# Tuning an antibody against a ferritin-like protein

The target is a ferritin-like diiron domain-containing protein from Heliobacteriaceae. The site is a mostly helical surface with an adjoining loop, where nonpolar side chains lie among charged and polar ones.

Target sequence, possibly one domain of the protein: MVRTKENILKALVYEQAAYYNYRKFAEEAKKEGLPEVVEVFQELAGQELEHKNKLLSQLKKLVPPDLTRGKRRLSVIPGPNNS

Starting antibody Fv: VH: EVQLVQSGAEVKKPGSSVKVSCKASGGTSIVYLISWVRQAPGQGLEWMGGIYPLVGFTNYAQKFQGRVTITADESTSTAYMELSSLRSEDTAVYYCARRDIDTDDTPSWGQGTLVTVSS VL: NFMLTQPHSVSESPGKTVTISCTRSSGSILFDPVYWYQQRPGSAPTTVIYRDTDRPSGVPDRFSGSIDSSSNSASLTISGLKTEDEADYYCQSHDNPNMYEVFGGGTKLTVL

Predicted structure:
């Protein structure tokens, strides 16, 4: 359980980095006038965003739903809302 | 916007410990990193370690391994950094910083906590 | 682990453009986002660039970030230089496999 949560966290960080990298590669391809390559990188970025969302969903399920009830790590009382 | 408020300045004797707090307000992310970074007088920023509070995963710079402990209390939205066996060269301003992983927002910095180690 | 190397100091006149480099010693700079922080004397750092090129709300568009894969470096460029830009600037990136953070040594910008 502890190792799996850490591994999911590490994978989540990797997926976020991959998403960002494909967006950067699409921008470079656009500057080079390669529109079909731009579309491929944009598609790959979308797939990495889906991978990130799947990992985030699994990580949230492994965190007990009552973590904030007096002793857990999950915050139930967020700070002030963004304005 | 996430705001980070740190505990007040401390004066410590060599060989003692210090525990600095970092309380977050705002923010909607549950997957975030709290980092601890220090700055000795006239020096650059030096990473000490960090914690992902959701899972309790911690990592420490090798220089501080064995002397630093980073913890978090999600019920109070507060992270802590404890540095033990203090020496005069540990005199520094200690900062916390937060980066939200799932929203990938701009990193936020606390105001800093001066820790002075003197006899 | 890797290192991020910055020039110790740079200087330029008001209205001009300055570029601060940040060179990564190993591993590709393309794969780990680079952050840039401004620190005025007596103040906490503030973020001026995140994720290589993005500006936080409130940061003027005369601040820009870029990545050069051939030199394995990041750059912070400040155009239309103003005296209030005089500060220390730090780059930072991550060693994602090891979950470490790495700061550059910092660059003192003087506006003459």
């Amino acid at each position: 359980m502890v190792r799996t949560k850490e591994n999911i966290l590490k994978a989540l960080v990797y997926e976020q980095a991959a998403y960002y990298n494909y967006r950067k590669f699409a921008e470079e391809a656009k500057k080079e006038g390669l529109p079909e390559v731009v579309e491929v990188f944009q598609e790959l970025a979308g797939q990495e965003l889906e991978h990130k969302n799947k990992l985030l969903s699994q990580l949230k399920k492994l965190v007990p739903p009552d973590l904030t009830r007096g002793k857990r790590r999950l915050s139930v009382i967020p700070g002030p809302n963004n304005s | 916007e996430v705001q980070l408020v740190q505990s007040g300045a401390e004066v410590k004797k060599p060989g003692s410990s210090v525990k600095v707090s970092c309380k977050a307000s705002g923010g909607t992310s549950i997957v975030y990193l709290i980092s601890w970074v220090r700055q000795a007088p006239g020096q650059g920023l030096e990473w000490m370690g960090g914690i992902y509070p959701l899972v309790g995963f911690t990592n420490y710079a090798q220089k501080f391994q064995g002397r630093v402990t980073i913890t978090a209390d999600e019920s109070t939205s507060t992270a802590y950094m404890e540095l033990s066996s203090l020496r005069s060269e540990d005199t520094a301003v200690y900062y916390c910083a937060r980066r939200d992983i799932d929203t990938d927002d701009t990193p936020s910095w606390g105001q800093g906590t001066l820790v002075t180690v003197s006899s | 682990n890797f290192m991020l190397t910055q020039p110790h100091s740079v200087s330029e006149s008001p209205g001009k453009t300055v570029t601060i480099s940040c060179t990564r010693s190993s591993g590709s700079i393309l794969f780990d986002p680079v952050y840039w922080y401004q620190q005025r004397p007596g103040s906490a750092p503030t973020t001026v660039i995140y994720r290589d090129t993005d500006r936080p709300s409130g940061v003027p568009d005369r601040f820009s970030g870029s990545i050069d894969s051939s030199s394995n470096s990041a750059s912070l460029t400040i155009s239309g230089l103003k005296t209030e830009d005089e500060a220390d600037y730090y780059c930072q990136s991550h060693d994602n496999p090891n979950m470490y953070e790495v700061f550059g040594g910092g660059t003192k910008l003087t506006v003459l």

Antibody residues carry a VH or VL label and are numbered sequentially along each chain; unlabelled residues belong to the target. All structures and outcomes here are computed predictions, plausible but untested. Each round mutates the best design so far, called the template, and is compared with it.

## Round 1: VH I30L

VH I30L registers as a possible no-op for affinity. In CDR-H1, isoleucine rests against K60, and leucine does the same in a shifted pose. The two similarly sized nonpolar side chains seem interchangeable here, and the template stays.

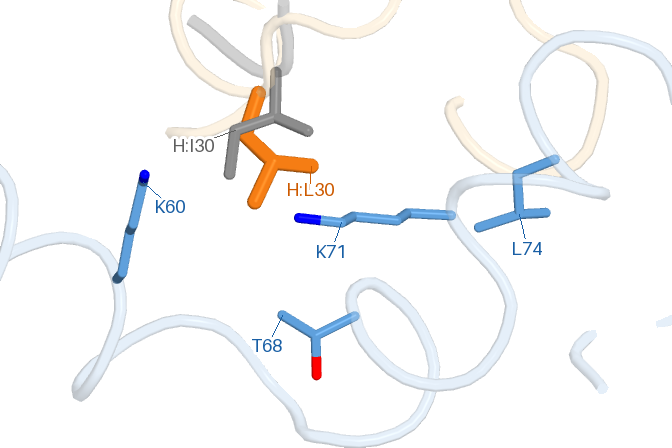
VH I30L near K60 and T68, with the old side chain gray, the new one orange and target residues blue. Here and below, any dashes link polar atoms that lie close in one sampled model; the text follows the consensus of the predictions, so the two can differ.

## Round 2: VL R51Q

With VL R51Q, the antibody is predicted to bind much as before. The CDR-L2 arginine lies against Y20 and makes a backbone hydrogen bond to it, but sits near the like-charged R23. Glutamine keeps the packing while shedding both the bond and the repulsion, which may cancel out. Arginine stays.

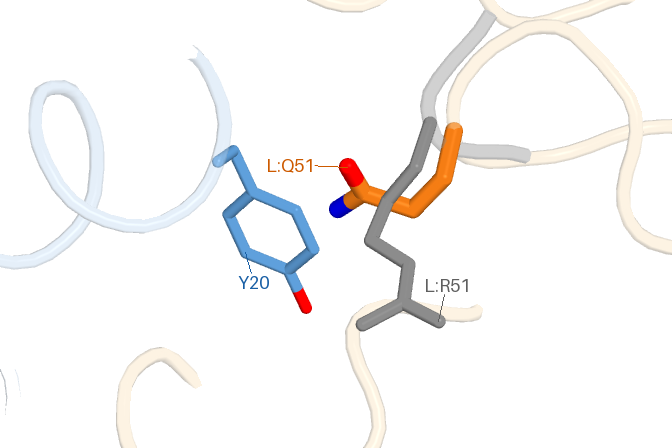
VL R51Q beside Y20.

## Round 3: VH V55D

After VH V55D, predicted binding deteriorates. The CDR-H2 valine nestles against K5 and L59, whereas aspartate only grazes K5, E6 and L9. A carboxylate is probably a poor match for leucine and the hydrocarbon stem of lysine, so the template keeps valine.

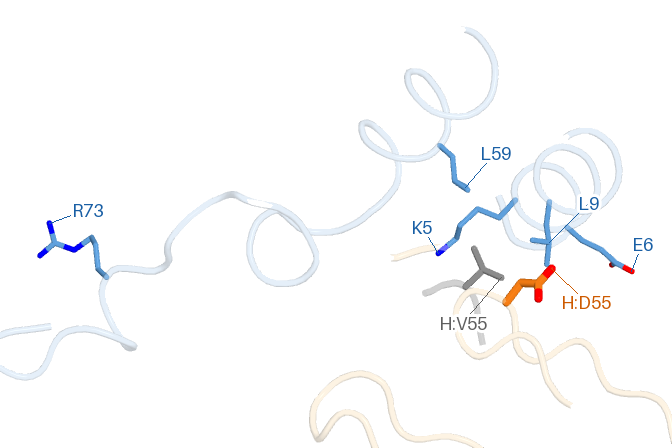
VH V55D among K5, E6, L9 and L59.

## Round 4: VH D104S and VL F31P

VH D104S with VL F31P comes up as likely neutral for affinity. In CDR-H3, serine gives up the aspartate's contact with Q16. In CDR-L1, phenylalanine only brushes A17, N21 and F25, and proline just skims N21. These contacts may count for little in this pose. Neither mutation is kept.

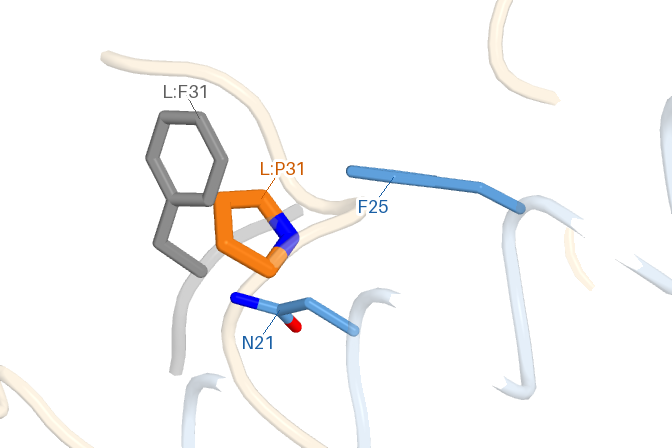
VL F31P near N21 and F25.

## Round 5: VL R51H

With VL R51H, the antibody is expected to hold the target about as well. Histidine, like glutamine, stays against Y20 without the backbone hydrogen bond or the repulsion from R23. Covering the tyrosine ring may be all this position needs to do. The template is unchanged.

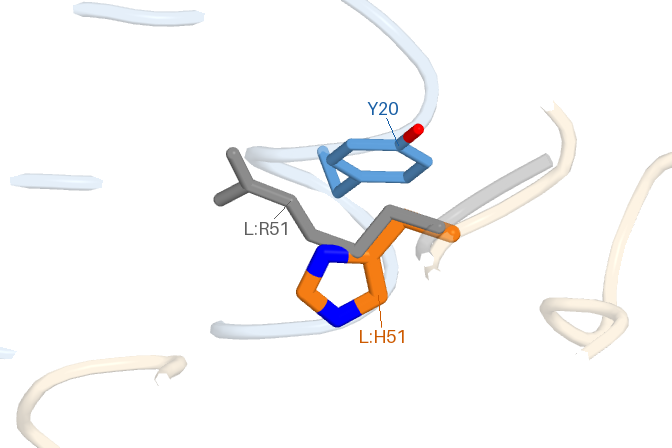
VL R51H beside Y20.

## Round 6: VH T103I

After VH T103I, modelled binding remains comparable. Neither threonine nor isoleucine makes a lasting target contact from this CDR-H3 position. The pose shifts and some packing elsewhere slips, at no evident cost. Threonine stays.

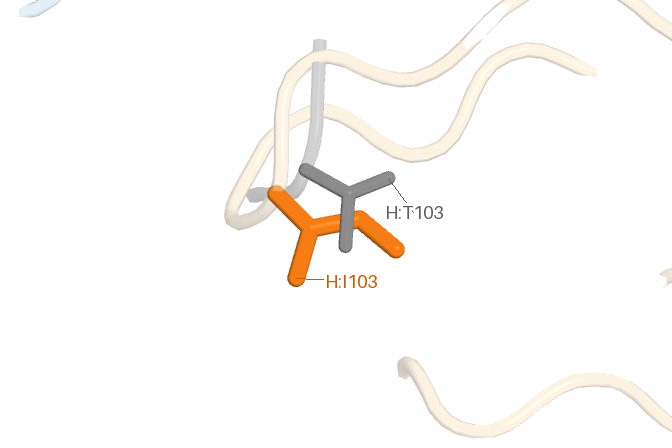
VH T103I, with no target residue close enough to draw.

## Round 7: VH L54V and VH T106P

VH L54V with VH T106P signals a possible affinity gain. The shorter valine in CDR-H2 keeps leucine's partners, L59 and V63, while VH position 106 in CDR-H3 has no steady partner before or after. As the pose shifts, VH V55 trades L59 for L9.

Valine might fit more neatly, or proline might stiffen its loop, but the contacts do not settle the cause. Both mutations enter the template.

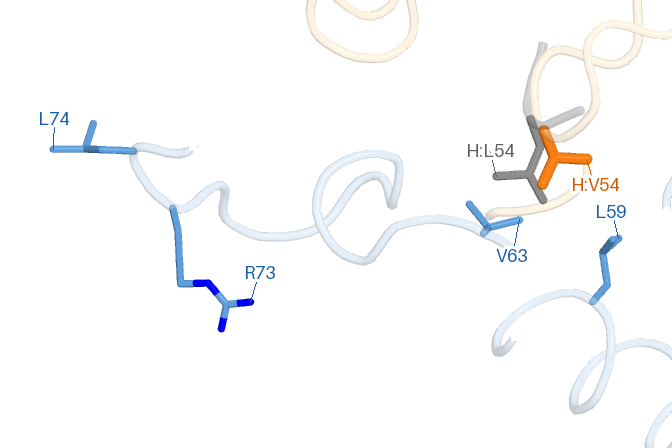
VH L54V near L59 and V63.

## Round 8: VL D52M and VL M99W

With VL D52M and VL M99W, the antibody is predicted to bind less tightly. The CDR-L2 aspartate hydrogen-bonds to Y20 and forms a salt bridge with K24; uncharged methionine merely grazes K24. In CDR-L3, tryptophan loses the original methionine's packing against K10 and V13. Either loss could explain the drop, and both mutations are discarded.

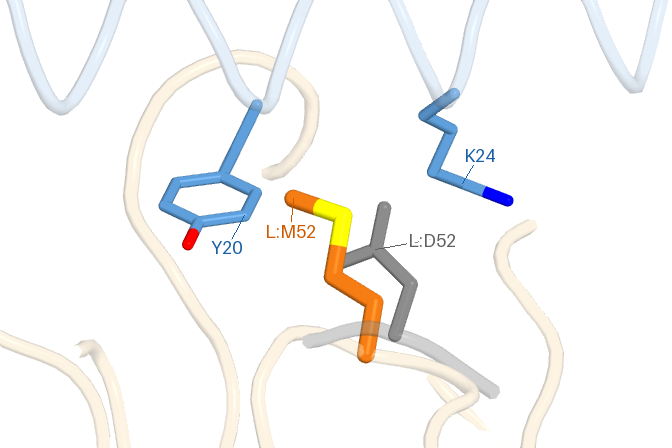
VL D52M near Y20 and K24.

## Round 9: VH V55W

After VH V55W, computed binding weakens. Valine touches K5 and L9, and tryptophan adds I8, L59, L62 and V63. But the pose moves, separating VH V54 from L59 and VH F57 from K10. The large ring seems to win its contacts at its neighbours' expense, so valine remains.

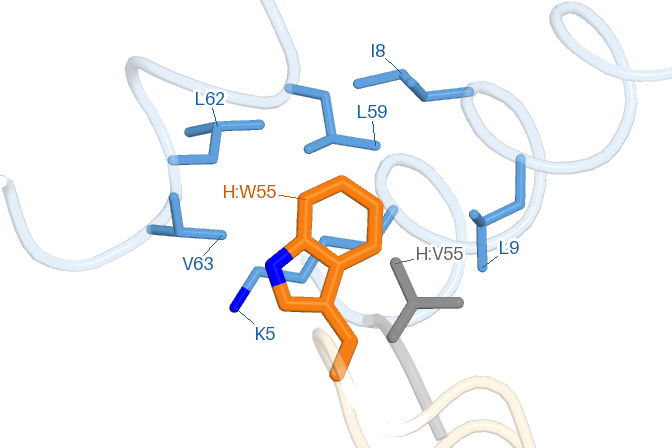
VH V55W among K5, I8, L9, L59, L62 and V63.

## Round 10: VH Y32G

VH Y32G reads as probably neutral for affinity. Neither residue steadily engages the target from this CDR-H1 position. Contacts reshuffle nearby, with VH I30 and VH V55 reaching L59 as VH V54 leaves it, and the gains and losses may balance. Tyrosine stays.

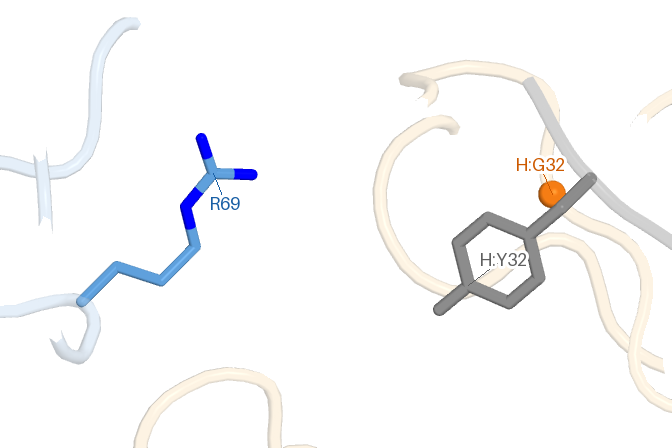
VH Y32G near R69.

## Round 11: VL F31L and VL H94Y

With VL F31L and VL H94Y, the antibody is expected to bind as before. In this template, the phenylalanine leans on F25 and makes a backbone hydrogen bond to N21; leucine only brushes N21 and K24. VL position 94, in CDR-L3, has no stable contact either way. The contacts do not explain why the loss is tolerated. Neither mutation is adopted.

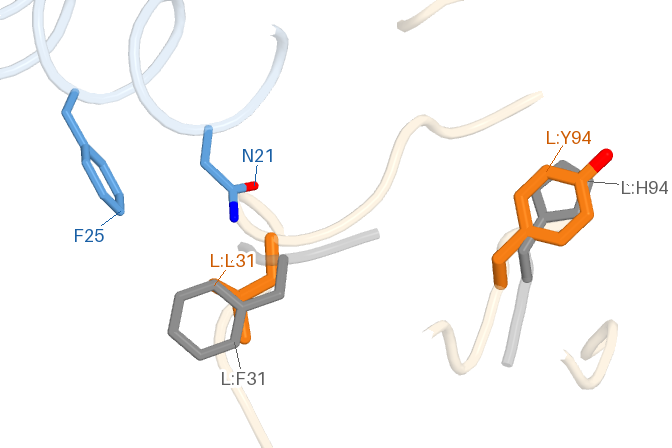
VL F31L and VL H94Y, shown with N21 and F25.

## Round 12: VH V31W and VH D102Q

After VH V31W and VH D102Q, predicted binding declines. Tryptophan turns a glancing CDR-H1 contact into packing against L56, L59 and K60. In CDR-H3, glutamine gives up the aspartate's contact with L56 for backbone-mediated hydrogen bonds with K52 and S75.

Meanwhile, VH I30 loses K60, VH Y52 loses V13 and VH V54 loses L59. That disruption plausibly outweighs the additions, though neither mutation can be blamed alone. The template stands.

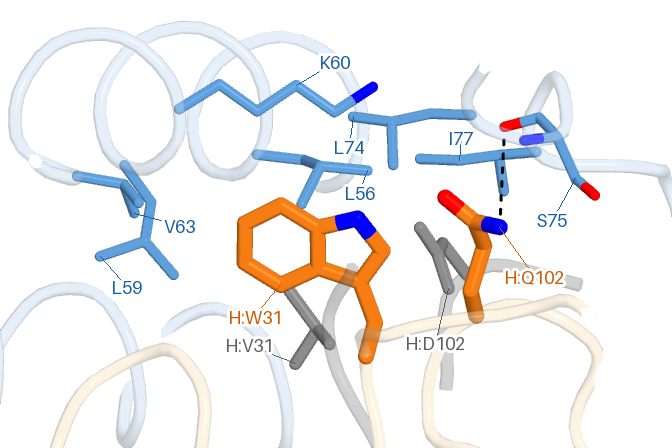
VH V31W and VH D102Q, shown with L56, L59, K60 and S75.

## Round 13: VH I30V

VH I30V is flagged as making little difference to predicted affinity. Valine is one carbon smaller but reaches the same K60 and T68 that isoleucine now contacts. As with leucine, one branched hydrocarbon seems as good as another. Isoleucine stays.

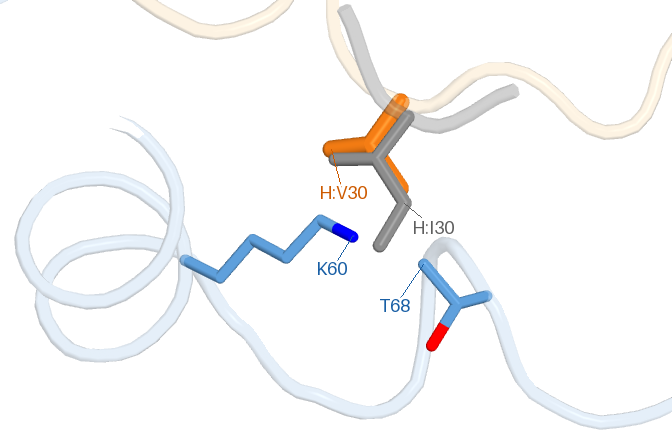
VH I30V near K60 and T68.

## Round 14: VH T103I

With VH T103I, now on the round 7 template, the antibody is again predicted to bind about equally well. Neither side chain finds a steady partner and no other contacts change, so the extra hydrophobic surface apparently goes unused. The mutation is left out.

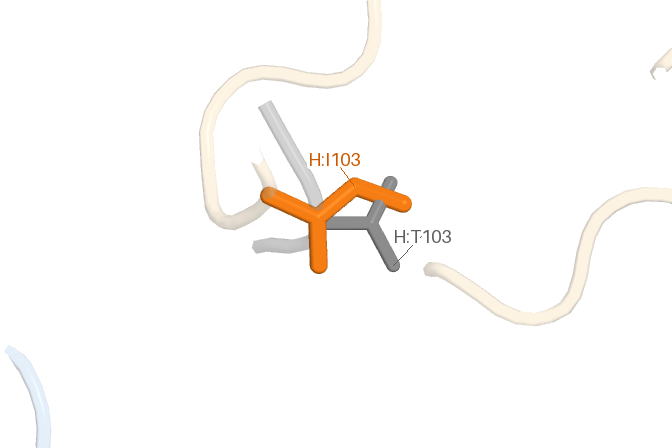
VH T103I, with no target residue within drawing distance.

## Round 15: VL P33N

After VL P33N, modelled binding improves. Asparagine preserves the CDR-L1 proline's packing against Y20 and adds a hydrogen bond to K24, which a proline side chain cannot offer.

Nearby, VL D32 gains a backbone hydrogen bond to K24, VL L30 settles against E28, and the framework residue VL S69 hydrogen-bonds to E28. Removing the rigid proline may let the loop follow the helix more closely. The mutation joins the template.

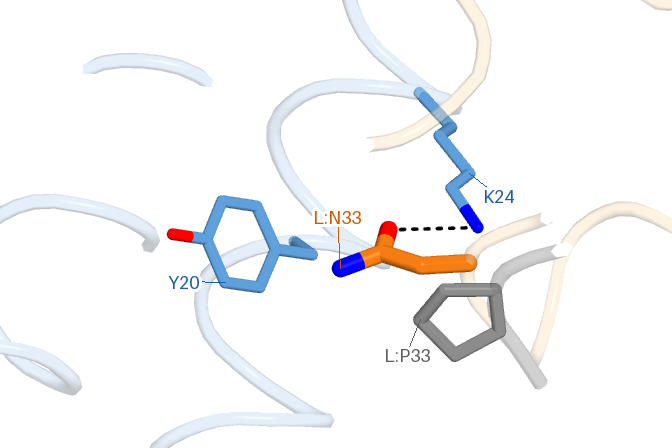
VL P33N beside Y20 and K24.

## Round 16: VH I30Y

VH I30Y points to a gain in predicted affinity. Where isoleucine contacts only K60, tyrosine lies across L56, L59, K60 and P65 and hydrogen-bonds to the backbone of L59, K60 and V63, although VH V31 lets go of L56.

Tyrosine's two-part chemistry probably suits this spot: its ring covers nonpolar surface while its hydroxyl reaches backbone groups where the helix gives way to a loop. Isoleucine, leucine and valine lack both that reach and that polar tip. The mutation is carried forward.

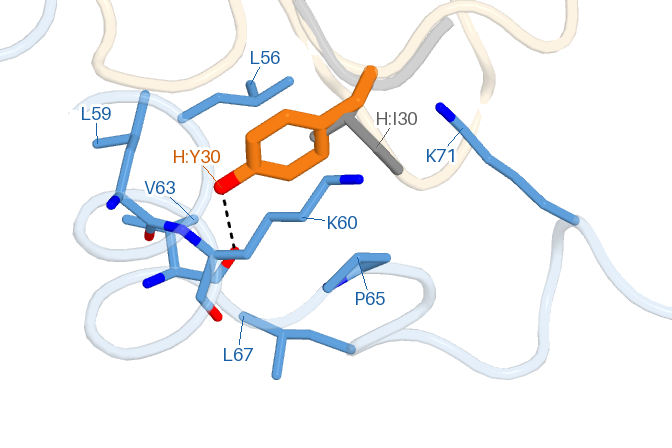
VH I30Y among L56, L59, K60, V63 and P65.

## Round 17: VH Y30M and VH D104Q

With VH Y30M and VH D104Q, the antibody is expected to bind more weakly. Methionine still touches L59 and K60 but loses L56, P65 and the hydrogen bonds to the backbone. Glutamine drops the hydrogen bond that VH D104 now makes to Y20, though VH T103 picks one up. Losing tyrosine is a plausible cause, but the pair does not isolate it. Both are rejected.

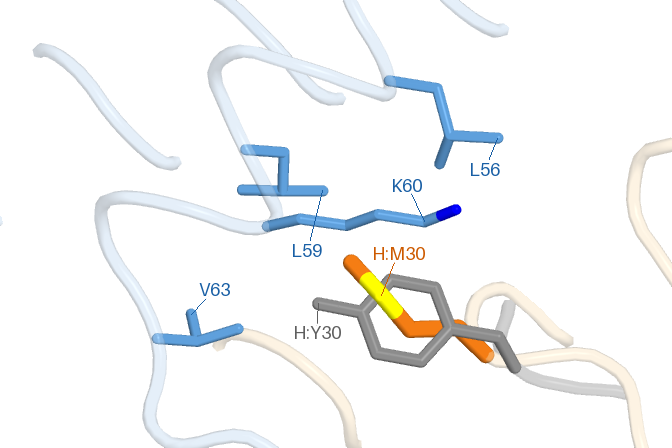
VH Y30M near L56, L59, K60 and V63, with the old antibody laid onto the new pose.

## Round 18: VH V55Y

After VH V55Y, predicted binding deteriorates sharply. Valine sits against K5 and L9, but the tyrosine variant cannot be placed reliably on the target, leaving no new contacts to interpret. Together with aspartate and tryptophan, it suggests that this position needs something both compact and nonpolar. Valine stays.

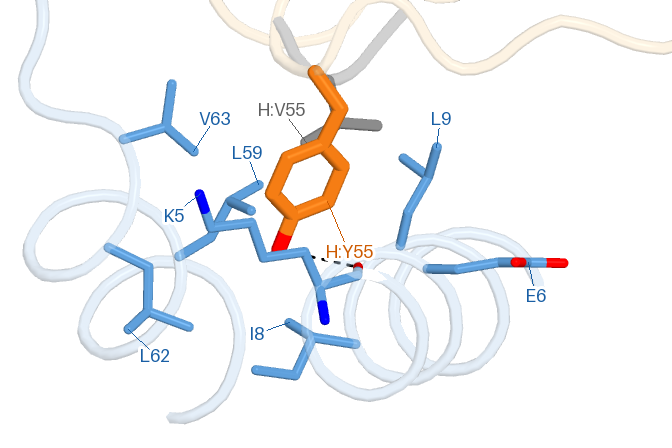
VH V55Y, shown with K5, I8, L9, L59 and V63.

## What the predictions favor

The best design is the round 16 template, carrying VH I30Y, VH L54V, VH T106P and VL P33N. Its predicted binding is far better than the start's, with moderate confidence in the modelled interface.

Final sequence: VH: EVQLVQSGAEVKKPGSSVKVSCKASGGTSYVYLISWVRQAPGQGLEWMGGIYPVVGFTNYAQKFQGRVTITADESTSTAYMELSSLRSEDTAVYYCARRDIDTDDPPSWGQGTLVTVSS VL: NFMLTQPHSVSESPGKTVTISCTRSSGSILFDNVYWYQQRPGSAPTTVIYRDTDRPSGVPDRFSGSIDSSSNSASLTISGLKTEDEADYYCQSHDNPNMYEVFGGGTKLTVL

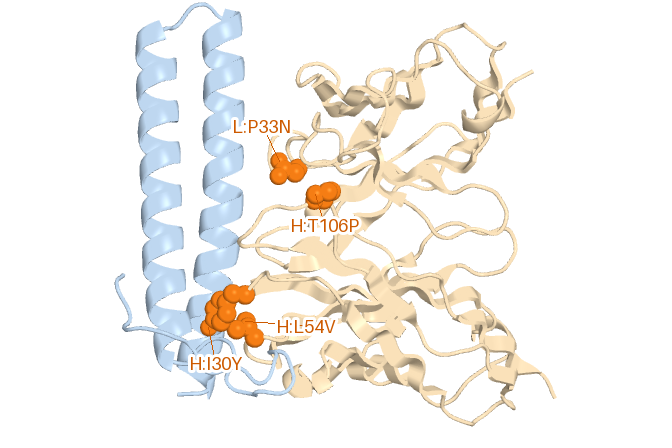
The final complex, with the target pale blue, the antibody pale orange and side chains that differ from the start as orange spheres.

On the VH side, the predictions favor a mostly nonpolar fit. CDR-H2 covers L9, V13, L59 and V63 with aromatics at VH 52 and 57 and valines at VH 54 and 55, although valine at VH 54 is supported only together with proline at VH 106. At VH 30, they favor tyrosine, which both packs on the end of the helix and bonds to its backbone.

On the VL side, they favor polar partners for Y20, K24 and E28, notably asparagine at VL 33 to hydrogen-bond with K24. The salt bridge from VL D52 to K24 and the packing of VL M99 on V13 look worth preserving, though they are only tested together. VL 51 accepts several side chains that cover Y20.

The main things to avoid are negative charge or a large ring at VH 55, and added bulk that pulls neighbouring residues off the target. In these models, new contacts tend to help when the existing interface stays largely in place.